The target is the efflux RND transporter permease subunit from Escherichia coli.

Target sequence: PSIKISATYTGASAQTLENSVTQVIEQQLTGLDNLLYFTSTSSSDGSVSINVTCEQGTDPDTAQVQVQNKVQQAESRLPTEVQQSGITVEKSQSN

Starting binder sequence: GIRLIRIEPREDALFGYAEAGDTEYSFIIPSDPERYARAREEIRRRRAENEGEEEFELPEAESFDERVRILRERIRQ

Co-folded model of the target and the binder:
Amino acid sequence: PSIKISATYTGASAQTLENSVTQVIEQQLTGLDNLLYFTSTSSSDGSVSINVTCEQGTDPDTAQVQVQNKVQQAESRLPTEVQQSGITVEKSQSN
Amino acid sequence: GIRLIRIEPREDALFGYAEAGDTEYSFIIPSDPERYARAREEIRRRRAENEGEEEFELPEAESFDERVRILRERIRQ
């Protein structure tokens, strides 16, 4: 199963997004028990997408809750603009 | 393509940073050999699903130190 985290920081460069948003969230994700790996993209249009891949057999609903909790732990450390725009955590769909 | 910029080995994981055009990519993979192998295979599967987009390929080395060495050599190129 995969969980997608989406956030937006309009006006930020890709480097700023990586340093202020993506890395902050990723630091919290390392505490997940069933984490296999994650990848992220930070685009110059201000968008961030983090895809968290969990071990086979992980319940997708449980994984989503765990990821949401980690995102919430990181939220106070994110720029105010990102917090106000909101951070979306959703289960990834197949093609 | 994707150009690896740097890696940051951590206590139990490897962080990597790469760029492609105006997009920056980051990834983290576990240092545990079995988890690393599964992550590498899953990344290769996702690469195949995203035709026209090339993600960084993880090295086939089984030791953490050797993985770090291989990736750092790629950065210098």
């Amino acid at each position: 199963p995969s969980i997608k985290i989406s956030a937006t920081y309009t006006g930020a460069s890709a480097q700023t997004l990586e340093n202020s948003v993506t890395q902050v969230i990723e630091q919290q994700l390392t505490g997940l028990d069933n984490l296999l790996y994650f990848t992220s993209t930070s685009s110059s249009d201000g968008s961030v997408s983090i895809n968290v891949t969990c071990e086979q057999g992980t319940d997708p609903d449980t994984a989503q809750v765990q990821v949401q909790n980690k995102v919430q732990q990181a939220e106070s450390r994110l720029p105010t603009e990102v917090q106000q725009s909101g951070i979306t955590v959703e289960k990834s769909q197949s093609n | 393509g994707i150009r690896l910029i740097r890696i940051e080995p951590r206590e139990d994981a490897l962080f990597g940073y790469a760029e492609a055009g105006d997009t920056e990519y980051s990834f983290i993979i576990p240092s545990d050999p079995e988890r690393y192998a599964r992550a590498r295979e899953e990344i290769r599967r996702r690469r195949a699903e995203n035709e026209g987009e090339e993600e960084f390929e993880l090295p086939e080395a089984e030791s953490f130190d050797e993985r770090v060495r291989i990736l750092r050599e790629r950065i210098r190129q």

Every structure and outcome described here comes from computation, and no affinity has been measured.

The Ala39Asp variant is predicted to bind the target worse than the starting design. Ala39, in the binder's first helix, lies against the target's Leu36 and Tyr37. With aspartate there, the complex cannot be modeled reliably, so there are no new contacts to inspect. A likely explanation is that a charged group gives up water to sit against these largely nonpolar side chains and gains little in return. The starting design remains the current lead.

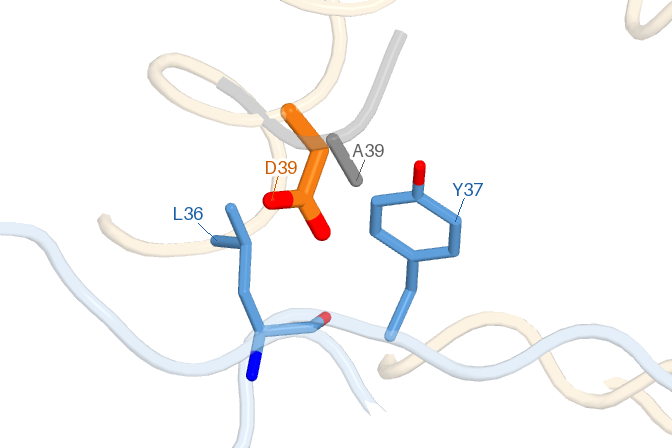
Ala39Asp, overlaid on the earlier pose beside target Leu36 and Tyr37, with the old side chain in gray, the new one in orange and target residues in blue. These views use one predicted model apiece and draw its polar contacts as dashes; the text counts only contacts that most of the models share.

Where Arg38Gln + Arg46Val is introduced, the binder's predicted affinity slips. Both arginines belong to the first helix. Arg38 touches the target's Leu36 and forms a salt bridge with its Glu55, while Arg46 hydrogen bonds to the target's Ser2 and Tyr37. Glutamine cannot supply the charge, and valine's side chain cannot hydrogen bond. Either loss could matter, but the substitutions come together and the variant's placement is uncertain, so neither can be singled out. Both arginines stay.

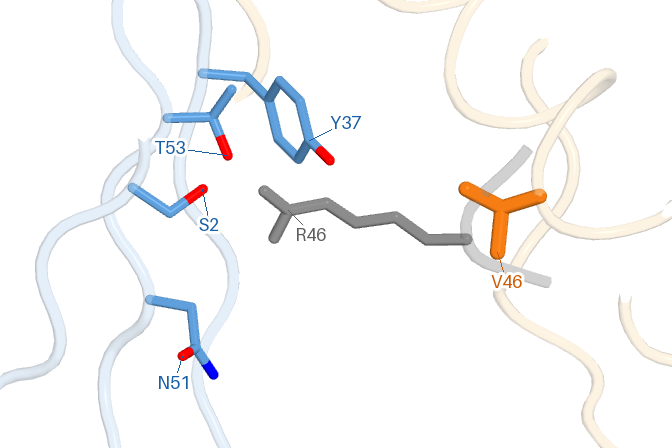
Arg46Val, overlaid on the earlier pose, with target Ser2, Tyr37, Asn51 and Thr53.

Next comes Phe15Trp, and the prediction is that it does little to binding. Phe15, on the binder's second strand, rests against Thr30 in a target helix. The larger tryptophan meets the target's Glu26 and Gln27 instead. One patch of contact seems to be traded for another of similar worth, and the current lead keeps phenylalanine.

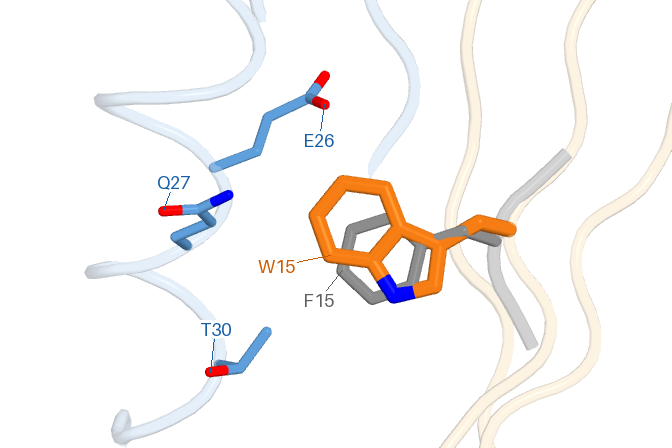
Phe15Trp with target Glu26, Gln27 and Thr30.

The modeled complex suggests that Tyr25Val leaves binding about where it is in the current lead. Tyr25 sits on the binder's third strand, which pairs with a target strand through backbone hydrogen bonds. Its ring leans on the target's Thr41, whereas valine only grazes Ser40 and Thr41. The ring therefore appears to contribute little, or valine's natural preference for strands makes up the difference. Tyr25 is retained.

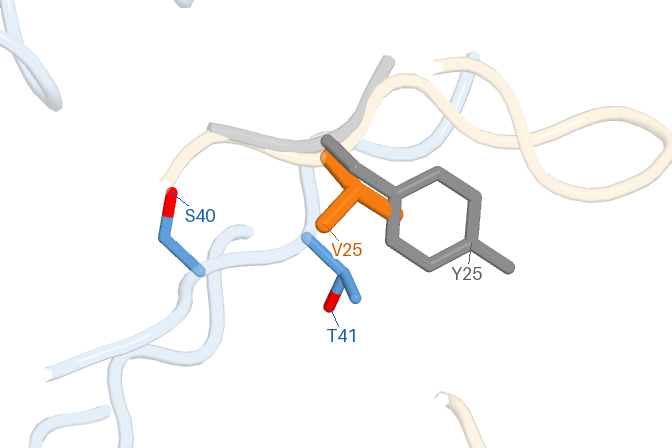
Tyr25Val with target Ser40 and Thr41.

With Ser26Tyr + Glu42Leu, predicted binding deteriorates relative to the current lead. Ser26, in the middle of the binder's pairing strand, hydrogen bonds to the target's Glu18, Glu26 and Ser40. Glu42, in the binder's first helix, lies against the target's Tyr37. The variant yields no trustworthy model of the complex. A bulky ring could well crowd the polar site that serine occupies, but this design cannot separate that effect from the leucine's. Neither substitution is kept.

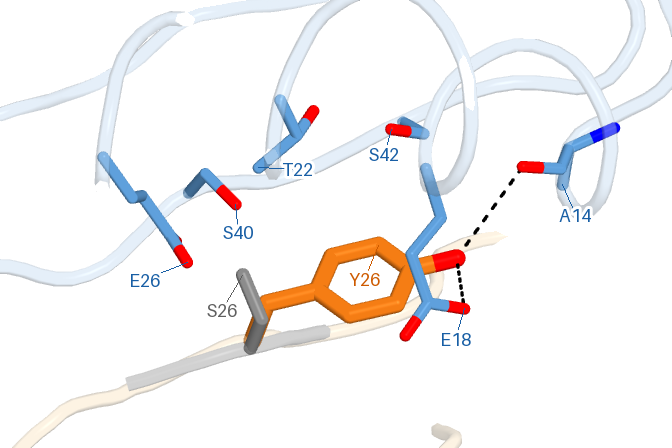
Ser26Tyr with target residues including Glu18, Thr22, Glu26 and Ser40.

The binder is next altered by Ile28Tyr, and its predicted grip on the target tightens. Ile28, further along the pairing strand, touches the target's Thr30 and Phe38 and makes a backbone hydrogen bond with Phe38. Tyrosine preserves all of this and also reaches the target's Leu35. Nearby, the binder's Phe15 gains contact with Phe38 and its Arg35 gains a hydrogen bond to the backbone of Leu35, although its Phe27 loses touch with the target's Thr39. The aromatic ring probably covers this mostly hydrophobic patch more fully than isoleucine does. This design becomes the current lead.

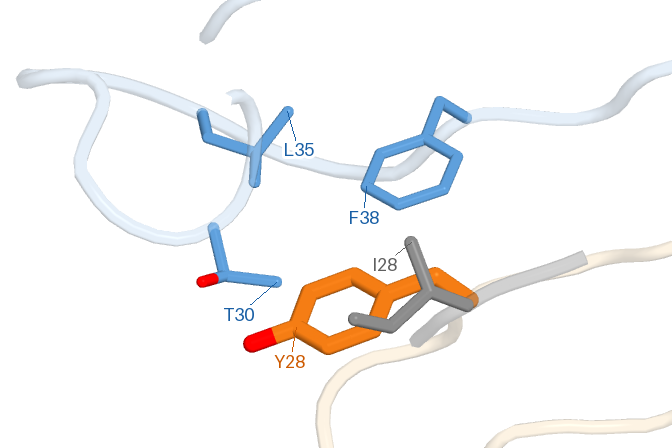
Ile28Tyr with target Thr30, Leu35 and Phe38.

The Ser26Thr variant is expected to bind about as well as the current lead. In that lead, the binder's Ser26 hydrogen bonds to the target's Glu26 and Ser40 and pairs with the Ser40 backbone. Threonine also carries a hydroxyl and keeps the same partners. Its extra methyl group is apparently accommodated without adding anything useful, so serine stays.

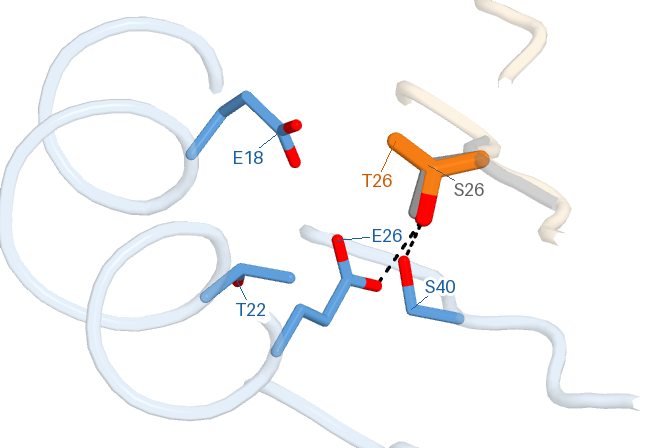
Ser26Thr with target Glu18, Thr22, Glu26 and Ser40.

When Glu24Arg + Glu42Asp is made, predicted affinity climbs. Glu24, on the binder's pairing strand, touches the target's Ala14 and shares a backbone hydrogen bond with its Ser42. In the starting design it also lay close to the like charge of the target's Glu18. Arginine keeps the Ala14 and Ser42 interactions, extends along Gln15 and Glu18, and forms a salt bridge with Glu18. In the binder's helix, Asp42 maintains contact with the target's Tyr37 and adds a hydrogen bond to it. The binder's Phe15 and Arg35 also pick up contacts with the target's Glu26 and Leu36, respectively. Reversing a charge beside an acidic residue is an attractive explanation, but both substitutions add interactions and the gain belongs to the pair. Both pass into the current lead.

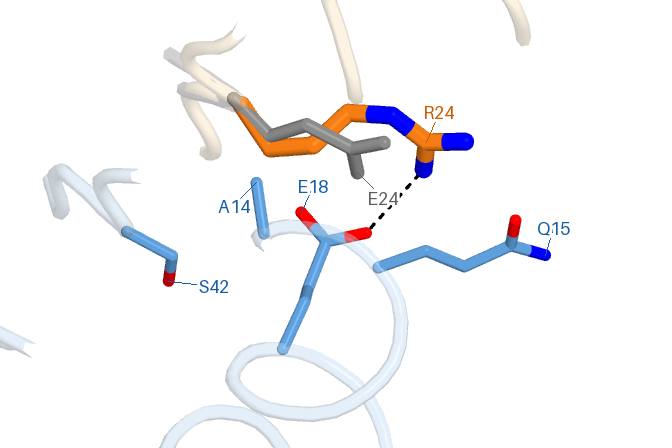
Glu24Arg with target Ala14, Gln15, Glu18 and Ser42.

For Ser26Asn, the prediction is essentially no change in binding. Asparagine preserves the binder's backbone pairing with target Ser40 and the hydrogen bond to target Glu26. It gives up serine's side-chain bond to Ser40, but reaches the target's Glu18 and hydrogen bonds there. This looks like an even exchange between compact polar residues, and Ser26 remains.

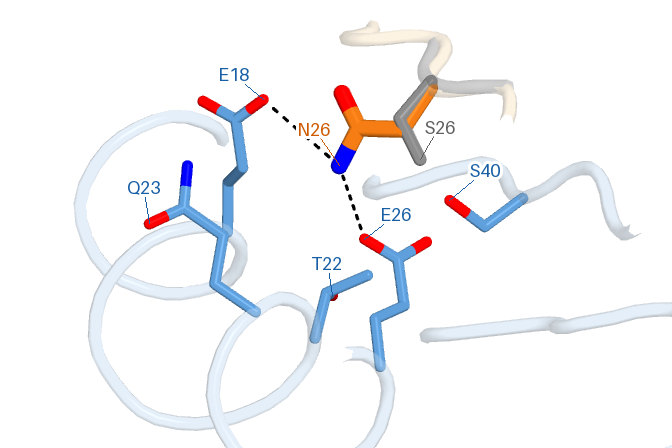
Ser26Asn with target Glu18, Thr22, Gln23, Glu26 and Ser40.

Modeling suggests that Ala39Val does not change binding relative to the current lead. Valine sits against the target's Leu36 and Tyr37, just as alanine does. There seems to be room for a somewhat larger nonpolar group on this face of the binder's helix, but it finds no new partner. Alanine is kept.

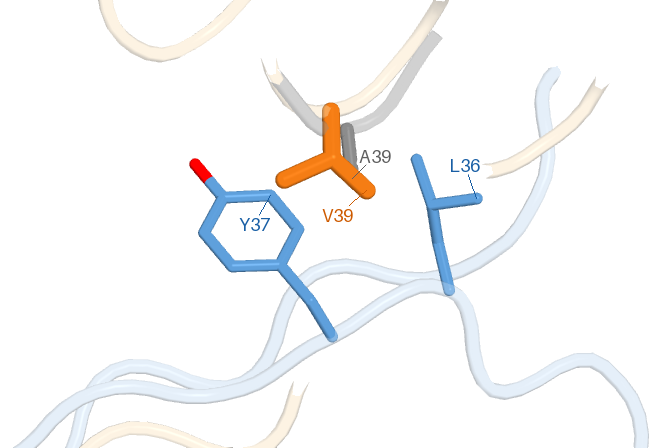
Ala39Val with target Leu36 and Tyr37.

With Arg24Pro + Tyr28Gly, computed binding falls below that of the current lead. Proline stays near the target's Ala14 and Glu18 but loses the salt bridge and the Gln15 contact. Glycine gives up all of tyrosine's side-chain contact with the target's Thr30, Leu35 and Phe38. Both positions keep their backbone hydrogen bonds, although the binder's Asp22 comes away from the target's Ser44. New contacts from the binder's Tyr25 and Phe27 to target Thr39, and from its Arg38 to target Leu36, evidently do not compensate. Proline and glycine are both poor strand formers, and either could contribute to the decline. The current lead stands.

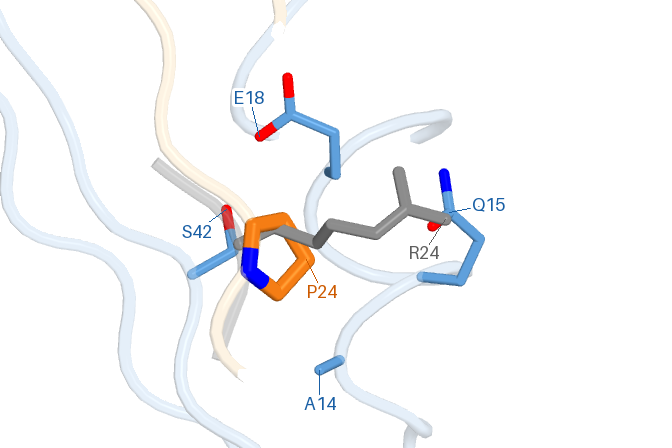
Arg24Pro with target Ala14, Gln15, Glu18 and Ser42.

The next design carries Glu54Phe, which is predicted to strengthen the binder's hold. Glu54 lies in a binder loop and has no consistent contact with the target. Phenylalanine settles against Thr39 on the target strand that the binder pairs with. The ring presumably covers threonine's methyl group and adds buried surface while the existing contacts are preserved, showing how a position outside the interface can be recruited into it. Phe54 joins the current lead.

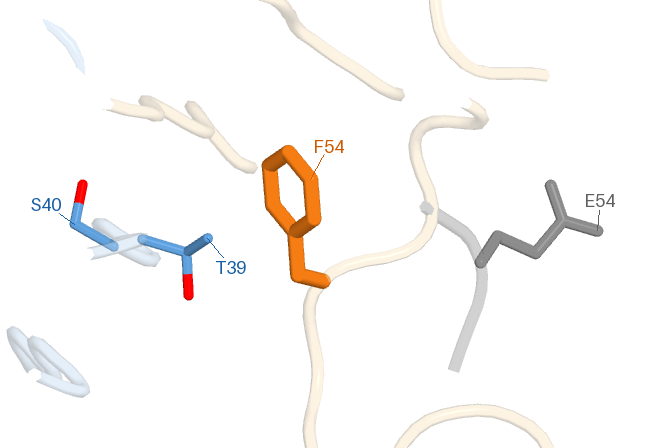
Glu54Phe with target Thr39 and Ser40, the old binder overlaid on the new pose.

The Ala39Arg variant is predicted to bind worse than the current lead. Arginine still touches the target's Leu36 and Tyr37 but finds no salt bridge, and the binder's Phe15 loses contact with the target's Glu26. Taken with the aspartate result, this suggests that charge of either sign is unwelcome at this nonpolar spot, though arginine's bulk may also play a part. Ala39 stays.

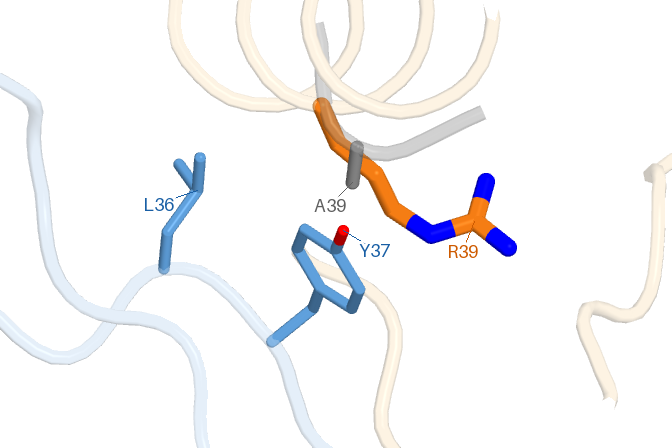
Ala39Arg with target Leu36 and Tyr37.

Where Ser26Tyr is made on its own, predicted affinity drops sharply. Tyrosine keeps the backbone pairing with the target's Ser40, hydrogen bonds to its Glu26, and presses against its Thr22, Glu26 and Phe38. However, serine's side-chain bond to Ser40 is gone, and other contacts fail. The binder's Phe15 leaves target Phe38, its Tyr17 leaves target Gln23, and its Asp22 loses the backbone bond to target Ser44, while its Arg38 gains contact with target Leu36. The ring probably wedges into a space too small for it and displaces its neighbors. A residue can thus gain contacts of its own while harming the interface as a whole. Serine is retained.

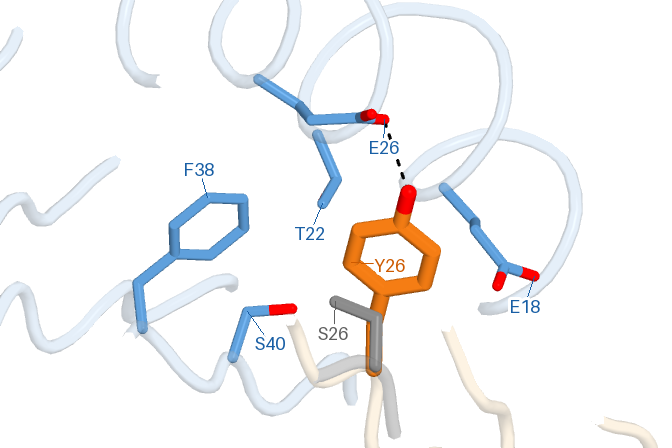
Ser26Tyr with target Glu18, Thr22, Glu26, Phe38 and Ser40.

Ala39Met follows, with little predicted effect on binding. Methionine touches the target's Tyr37 but, unlike alanine, not Leu36. The binder's Arg38 takes up contact with Leu36 and its Phe27 with target Thr39, while its Phe15, Asp22 and Arg35 each give up an interaction. These shifts seem to balance. Since a long, flexible, uncharged residue is tolerated, length alone is unlikely to explain the arginine result. The current lead keeps alanine.

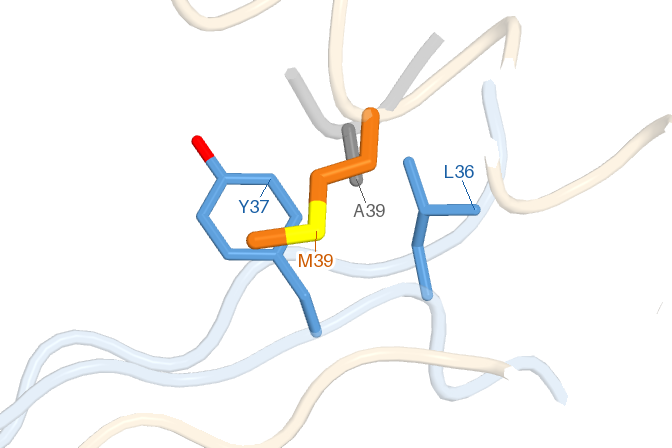
Ala39Met with target Leu36 and Tyr37.

The modeled complex indicates that Ser26Asp binds much as the current lead does. Aspartate keeps the backbone pairing and a hydrogen bond with the target's Ser40, but loses the bond to target Glu26 and places a negative charge near both that residue and Glu18. One would expect a penalty from this repulsion, and the contacts do not explain its absence. Size appears to matter more than charge here. Ser26 is kept.

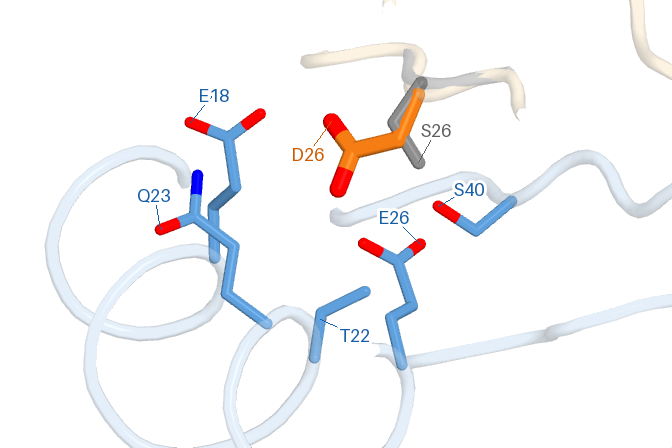
Ser26Asp with target Glu18, Thr22, Gln23, Glu26 and Ser40.

With Arg24Pro alone, predicted binding weakens against the current lead. Proline touches the target's Ala14 and Ser42 and retains a backbone bond to Ser42, but arginine's contacts with Gln15 and Glu18, including the salt bridge, disappear. The binder's Asp22 detaches from target Ser44 and its Tyr17 from target Gln23, although its Tyr25 gains target Thr39. Losing the long, positive side chain and constraining the strand's backbone may both contribute. Proline could therefore account for at least part of the earlier decline alongside Tyr28Gly, leaving the cost of glycine unresolved. Arg24 stays.

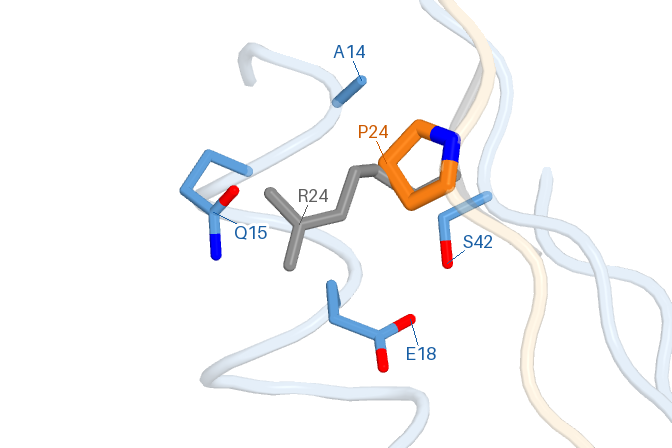
Arg24Pro with target Ala14, Gln15, Glu18 and Ser42.

The binder is then changed by Arg24Lys, and its predicted grip stays about the same. Lysine lies along the target's Ala14, Gln15 and Glu18 and keeps the backbone bond with Ser42. A hydrogen bond to Gln15 appears in place of the Glu18 salt bridge, and the binder's Asp22 loses its backbone bond to target Ser44. Neither lost interaction seems essential, then. What arginine and lysine share is a long, positively charged side chain that reaches across the target helix. Arginine is retained.

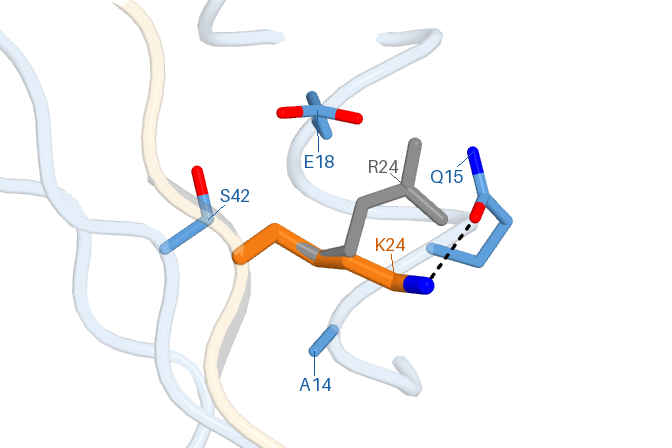
Arg24Lys with target Ala14, Gln15, Glu18 and Ser42.

The best design overall carries Glu24Arg + Ile28Tyr + Glu42Asp + Glu54Phe. It is predicted to bind far better than the starting design, and its interface is modeled with confidence.

Final binder sequence: GIRLIRIEPREDALFGYAEAGDTRYSFYIPSDPERYARAREDIRRRRAENEGEFEFELPEAESFDERVRILRERIRQ

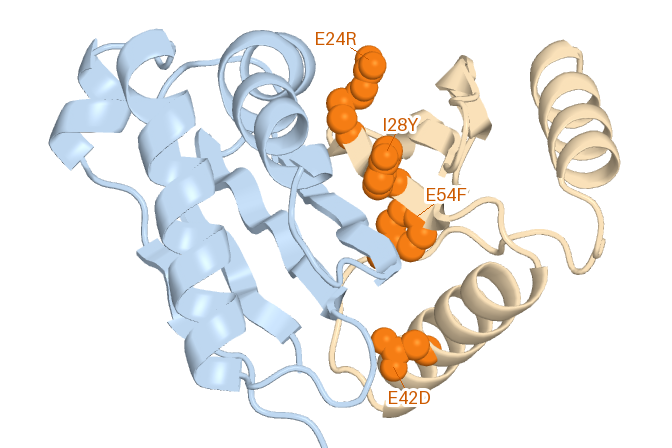
The whole final complex, with the target in pale blue, the binder in pale orange and the side chains that differ from the start as orange spheres.

For this target, the predictions favor a binder strand whose positions 24, 26 and 28 pair with the backbone of the target's Ser42, Ser40 and Phe38. Position 24 is best served by arginine or lysine, reaching toward the target's Gln15 and Glu18. Position 26 suits a compact polar residue, with serine, threonine, asparagine and aspartate all comparable. Position 28 favors tyrosine over isoleucine against the target's Thr30, Leu35 and Phe38, and phenylalanine at loop position 54 adds useful contact with the target's Thr39. Binder positions 15 and 25 are more forgiving, accepting tryptophan and valine, respectively.

The binder's first helix covers the target's Leu36 and Tyr37, where the predictions favor an uncharged, nonpolar residue at position 39, and alanine is enough. Around it, Arg35 and Arg38 pair with the target's Glu55, Asp42 hydrogen bonds to its Tyr37, and Arg46 to its Ser2, although none of these is tested alone. The changes to avoid, on these predictions, are a bulky ring at binder position 26, charge at 39, proline at 24, and removing the arginines at 38 and 46 together.